Student: Which residue stands out at this site? The target is a Microbacterium protein containing a mycothiol-dependent maleylpyruvate isomerase metal-binding domain, and the binder is a nanobody.

Target sequence: MAARTDNVADPALAAELLLARRGQAYFSRVLGQLPNGDLGSESFVPGWTNARVVAHVALDARATAHAVEALRTRASEPVLVDAAERIRDIDFAATLPPEALRNLSAHAAVHLNVEWRDLPAEVWSEKIRVTGKPPILAADTVWRRCNEVWTRSVDLAGPSAIRDLPRDVLERLRALPEPPHWL

Starting nanobody: QVQLVESGGGLVQAGGSLRLSCAASRRTLGDAVFAWFRQAPGKEREFVAKIFWKSGSTTYGDSVKGRFTISRDNAEYLVYLQMDSLKPEDTAVYYCAAVVLEREGGGGRFYFYWGQGTQVTVSS

Predicted structure:
Amino acid sequence: MAARTDNVADPALAAELLLARRGQAYFSRVLGQLPNGDLGSESFVPGWTNARVVAHVALDARATAHAVEALRTRASEPVLVDAAERIRDIDFAATLPPEALRNLSAHAAVHLNVEWRDLPAEVWSEKIRVTGKPPILAADTVWRRCNEVWTRSVDLAGPSAIRDLPRDVLERLRALPEPPHWL
Amino acid sequence: QVQLVESGGGLVQAGGSLRLSCAASRRTLGDAVFAWFRQAPGKEREFVAKIFWKSGSTTYGDSVKGRFTISRDNAEYLVYLQMDSLKPEDTAVYYCAAVVLEREGGGGRFYFYWGQGTQVTVSS
């Protein structure tokens, strides 16, 4: 099968996609190094286990992938996961056995990556609804995901991992109204 | 599409017992994890128990361990929650939930299902 490239004209969007994909790869490595027995341990998010951090990342990807897929396929009544449903699914996923949780995370990440890759160039500027909130641009899902995967990597690996964040990502995180607590 | 329907909720005195049932509208095609959650007014949702359908392996939340038993009936495709030694703090809406991996082209998909909930009230 021939290699596929993204359908992205905007260099800024292409750069954000790279940062989000590097973040996902970094997150997957951190998760892969975490022993199964440590998934139930406290993470660097107060009150969350490592399993809950992983569940949050996985179901964020799943919700985004479903929304992007619905937009790409022009679904007339797209199926959206509202915020309350997402929260209770995260609660459940955090209790899954380690192999099921890891599989959920991997499948959701791949699904999102494929939907971004296959999104036609002209569609990136269209509005999309992911969590029952007002529509955002499809392109805006990329930074939202980038923020998620880089932040949650530190939440699993600990503050020493901050040095591994790309400078552009770190600067944008610091500029948030409510930056990650470890900054 | 799978619908989960809880039954067996009601009013019971402290120290009493109650058995909840969860019926799926159809048998799933893949492996499944079934769970019970509960939510009391003004409180966060709490994990109660889970069961791996295929193996029968079970896990319980700390607050119910030793008092509650989750089980399954493979022939009827039902999940139960036997609740013994009930306390007023067990008062909540109890939800059945399932995560199902159904195989289809490309490796399968994860499906989350939740029931509507059934009220359990434990009076002193």

Tutor: The target's Phe92, on a helix. The binder surrounds it with Val33 and Ala35 from CDR1, Ala97 and Val99 from CDR3, and framework residues Phe37 and Trp114. Numbering is sequential along each chain, with no antibody scheme. Every structure and effect discussed here comes from computer prediction, not measurement.

Student: The first step swaps binder Val33 to Trp and, in CDR3, Gly107 to Ser, Gly108 to Ser and Phe112 to Thr. What happens?

Tutor: This is expected to be a much weaker binder, with no reliable placement on the target. Originally, Val33 rests on target Phe92 and Leu96, the glycines make little contact, and Phe112 lies against target Leu59, Arg62, Asp89, Ala93 and Leu104. Crowding by tryptophan or losing the phenyl ring could matter, but neither is isolated.

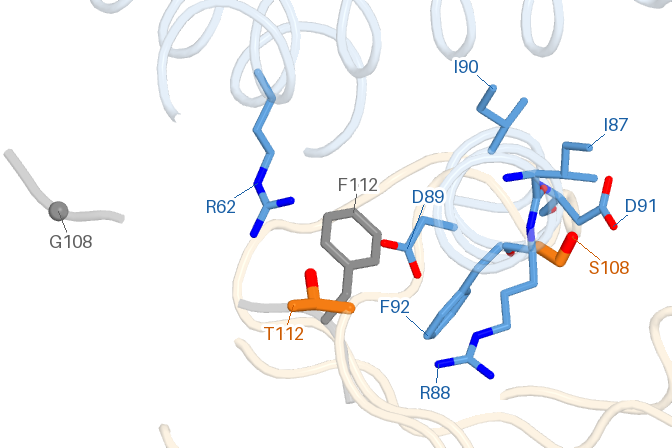
Phe112 to Thr and Gly108 to Ser are overlaid on the earlier pose near target Arg62, Asp89 and Phe92, with old side chains gray, new ones orange and target residues blue. The close-ups each come from a single predicted structure, whose polar contacts are dashed; the text counts only contacts that most of the models share.

Student: What about Phe112 to Lys alone?

Tutor: Again we expect a much weaker binder than the start, and its position is uncertain. A flexible, charged chain probably suits the target's leucines poorly, and target Arg62 may repel it.

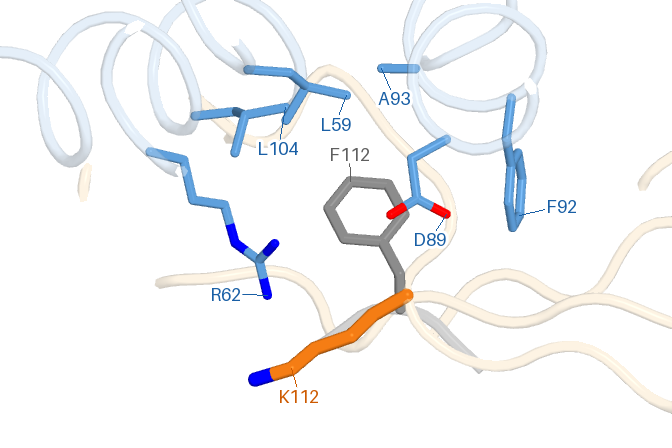
Phe112 to Lys is overlaid on the earlier pose among target Leu59, Arg62 and Leu104.

Student: And Phe112 to Tyr?

Tutor: That too is predicted to bind much more weakly, with no dependable pose. Tyrosine adds only a hydroxyl, suggesting that this spot lacks room for it or a partner to satisfy it. The start remains the best design so far.

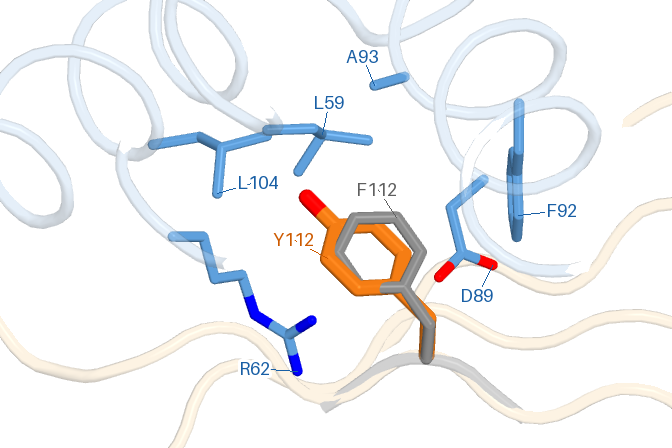
Phe112 to Tyr is overlaid on the earlier pose beside target Leu59, Asp89 and Ala93.

Student: What does swapping binder Gly107 to Arg do?

Tutor: It is expected to make a much stronger binder, now the best design so far. Glycine has no lasting contact, whereas arginine lies along target His111 and Val114 and forms salt bridges with Glu115 and Asp118. Reaching that acidic patch plausibly outweighs the like charges of nearby target Arg72 and Arg117.

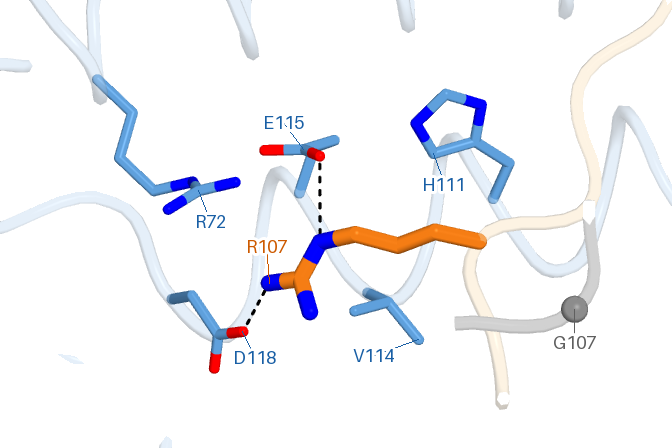
Gly107 to Arg appears near target His111, Val114, Glu115 and Asp118, with the old binder overlaid on the new pose.

Student: Keeping Arg107, how does Phe110 to Tyr in CDR3 fare?

Tutor: The prediction is a much weaker binder. Phe110 touches target Leu104 and makes a backbone hydrogen bond to target Arg62. Tyrosine keeps Leu104 and adds Asn103 but loses that bond, which may be the cost in this setting.

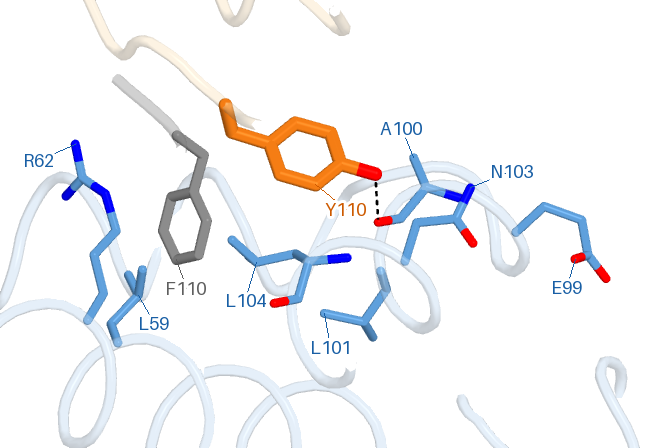
Phe110 to Tyr is shown with target Arg62, Asn103 and Leu104.

Student: And swapping its neighbour, Tyr111 to Asn?

Tutor: A weaker binder is expected. Either side chain only grazes target Arg62, so direct contacts explain little. Elsewhere, some contacts are gained, but binder Lys50 in CDR2 loses its packing against target Thr95, as does Arg107 against target His111.

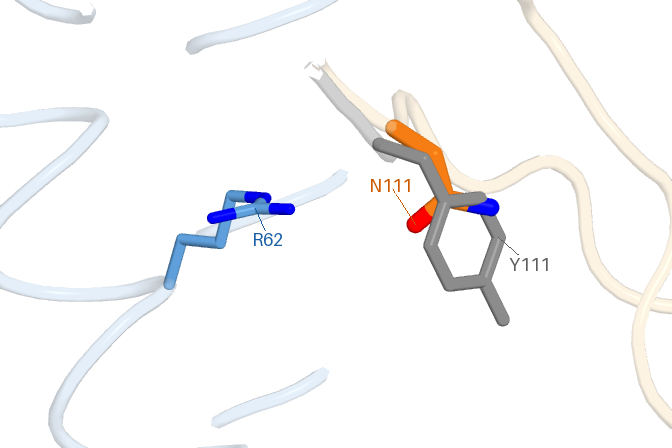
Tyr111 to Asn is shown beside target Arg62.

Student: What if the swap is Phe110 to Leu?

Tutor: It is expected to be a weaker binder. The backbone bond to target Arg62 survives, but the contact with Leu104 goes, and binder Val33 trades target Leu96 and Pro97 for Phe92. The smaller side chain may seat the loop less well.

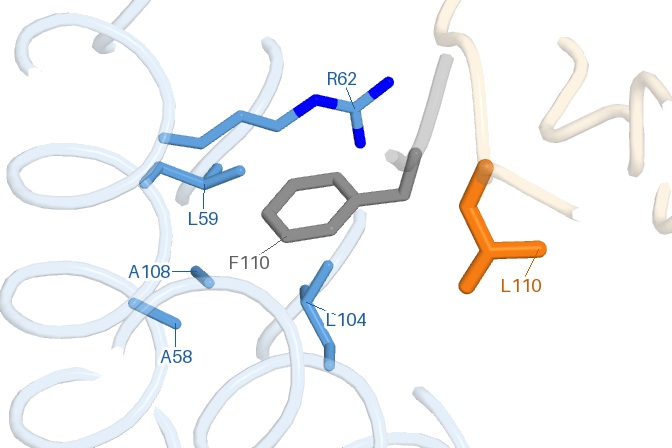
Phe110 to Leu is shown with target Leu59, Arg62 and Leu104.

Student: The next step combines binder Ala35 to Tyr, Val99 to Leu, Arg107 to Lys and Phe112 to Met. How does it compare?

Tutor: It is predicted to be a much weaker binder and cannot be placed with confidence. Tyrosine could crowd target Phe92 where alanine fits, while methionine removes the ring lying against target Leu59 and Ala93. With the other swaps present, no single cause can be assigned.

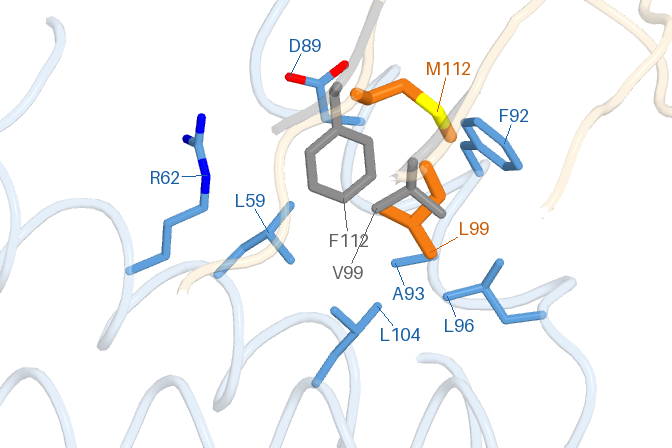
Phe112 to Met and Val99 to Leu are overlaid on the earlier pose near target Leu59, Phe92 and Leu96.

Student: Within CDR3, what about Arg103 to Pro, Gly108 to Tyr, Arg109 to His and Phe110 to Tyr?

Tutor: Together they are expected to give a much weaker binder. Tyr108 and His109 engage target His107, and Tyr110 keeps the backbone bond to Arg62. However, Arg109's salt bridge to target Glu69 disappears, and binder Val33 and Lys50 lose touch with target Pro97. Proline makes no steady contact and might constrain the loop, but these effects cannot be separated.

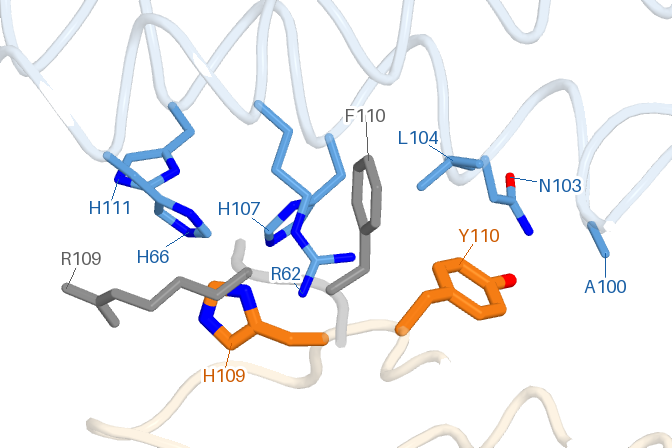
Phe110 to Tyr and Arg109 to His are shown with target Arg62, Leu104 and His107.

Student: And binder Arg107 back to Gly, together with Phe110 to Leu?

Tutor: We expect a weaker binder, so the design carrying only Gly107 to Arg stays. The salt bridges to target Glu115 and Asp118 vanish and the binder shifts, although Leu110 holds on to target Arg62 and Leu104. The leucine swap is unfavorable alone, so the lost bridges need not be the cause.

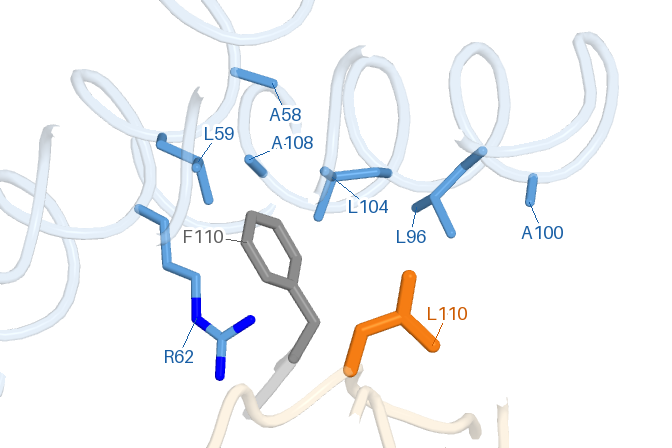
Phe110 to Leu is shown among target Arg62, Leu96 and Leu104.

Student: What comes of binder Val33 to Ile, Val99 to Phe, Arg109 to His and Phe110 to Tyr?

Tutor: This is expected to be a stronger binder and becomes the best design so far. Phe99 keeps valine's contacts with target Phe92 and Leu96 and also reaches Leu104. Tyr110 lies against target Asn103, Leu104 and His107, with the Arg62 backbone bond intact. Ile33 retains target Pro97, while His109 gives up the Glu69 salt bridge. Fuller hydrophobic packing may explain the gain, though no swap is isolated. Tyr110 fares badly alone, so its effect seems to depend on its neighbours.

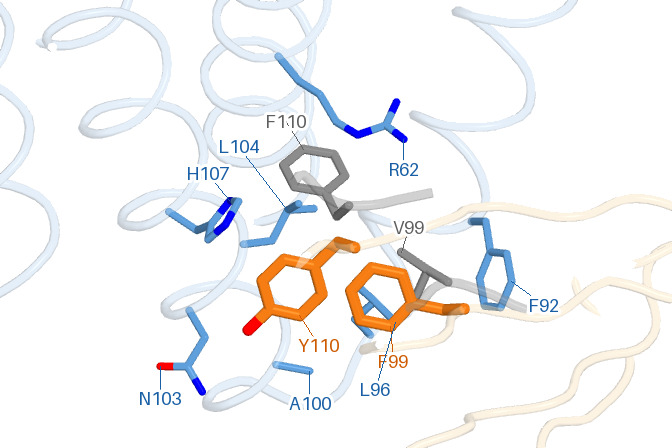
Phe110 to Tyr and Val99 to Phe are shown with target Phe92, Leu96, Leu104 and His107.

Student: From that design, what does Phe99 to Leu do?

Tutor: It gives what is predicted to be a weaker binder. Leucine still meets target Phe92 and Leu96 but falls short of Leu104. This supports the idea that the ring helps by spanning the hydrophobic patch.

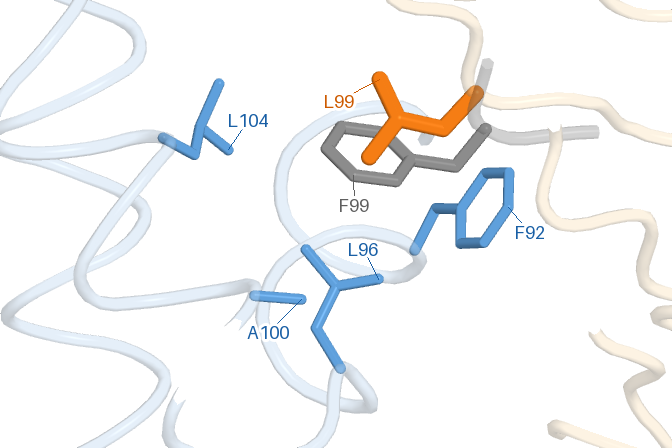
Phe99 to Leu is shown with target Phe92, Leu96 and Leu104.

Student: How about binder Phe52 to Asn, Ala98 to Tyr, Phe99 to Trp and Phe112 to Leu?

Tutor: A much weaker binder is expected, with no trustworthy pose. The step removes the CDR2 ring resting on target Pro97, along with Phe112's ring, and adds CDR3 bulk near target Phe92. Lost packing and crowding are both plausible.

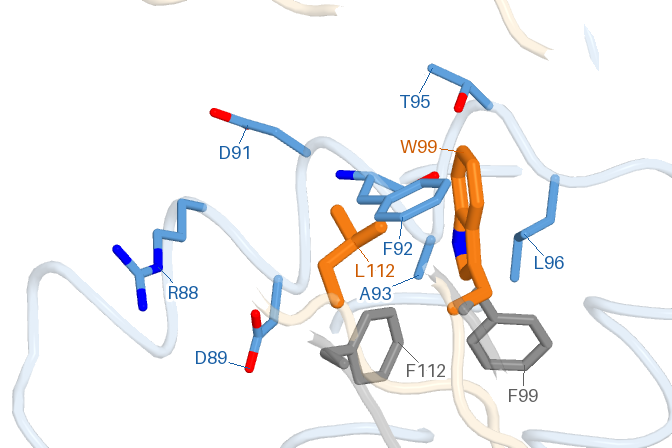
Phe99 to Trp and Phe112 to Leu are overlaid on the earlier pose near target Asp89, Phe92 and Leu96.

Student: And binder Thr58 to Ala, in CDR2, with Tyr111 to Asn?

Tutor: The pair is expected to make a stronger binder, and both swaps carry forward. Asn111 hydrogen bonds to target Arg62, which tyrosine only brushes, and binder Lys50 regains target Pro97. Position 58 has no persistent target contact either way. Since Asn111 is unfavorable in the earlier design, either Ala58 or the intervening swaps may change its effect.

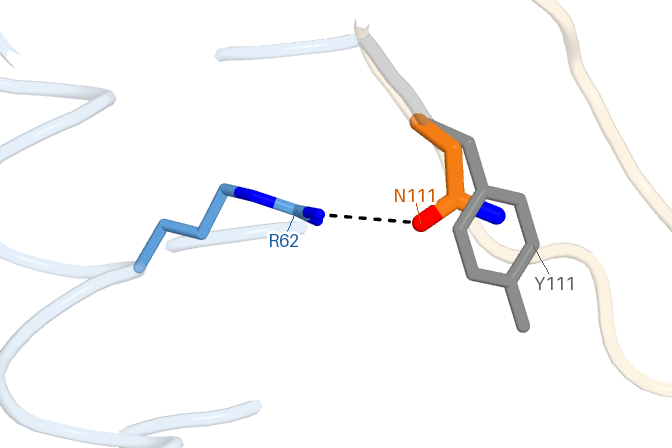
Tyr111 to Asn is shown next to target Arg62.

Student: What follows from binder Ala97 to Gly with Phe99 to His?

Tutor: That is expected to be a much weaker binder. Glycine nearly loses alanine's contact with target Phe92, and the more polar histidine keeps Phe92 and Leu96 but misses Leu104. Either swap could loosen the hydrophobic centre.

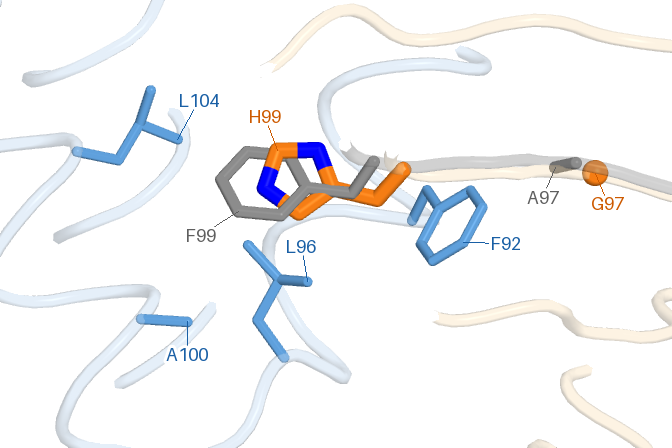
Phe99 to His and Ala97 to Gly are shown with target Phe92, Leu96 and Leu104.

Student: Which design is best overall?

Tutor: The one carrying Val33 to Ile, Thr58 to Ala, Val99 to Phe, Gly107 to Arg, Arg109 to His, Phe110 to Tyr and Tyr111 to Asn. It is expected to be a much stronger binder than the start, and its interface is modelled with confidence.

Final sequence: QVQLVESGGGLVQAGGSLRLSCAASRRTLGDAIFAWFRQAPGKEREFVAKIFWKSGSATYGDSVKGRFTISRDNAEYLVYLQMDSLKPEDTAVYYCAAFVLEREGGRGHYNFYWGQGTQVTVSS

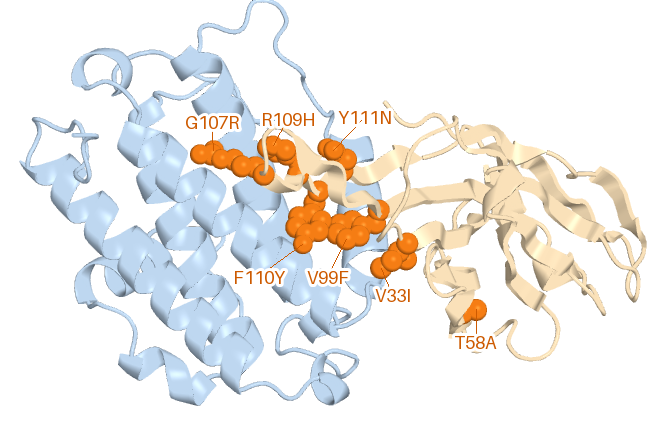
The whole final complex shows the target in pale blue and the binder in pale orange, with side chains that differ from the start as orange spheres.

Student: So what does this target want from a binder?

Tutor: The predictions favor close hydrophobic packing around target Phe92, with small Ala35 and Ala97 beside aromatic Phe37, Phe99, Phe112 and Trp114. Phe99 does better than leucine, apparently by reaching target Leu104. Phe112 looks especially demanding, since every variant replacing it, even with tyrosine, loses a reliable pose.

Around that centre, the favored design rests Ile33 and Phe52 on target Pro97 and holds target Arg62 through Asn111 and a backbone bond from an aromatic residue at 110. Binder Arg45 pairs with target Asp91, and Lys50 bonds to target Thr95's backbone, though neither is varied. Arg107 brings a large predicted gain on reaching target Glu115 and Asp118, but those bridges are not among the final design's steady contacts.

The predictions argue against replacing Phe112 or putting leucine at 99 or 110 and, less certainly, against adding bulk or polarity around target Phe92. They favor Tyr110 and Asn111 only in combination with other swaps, so judge those in the design that will carry them.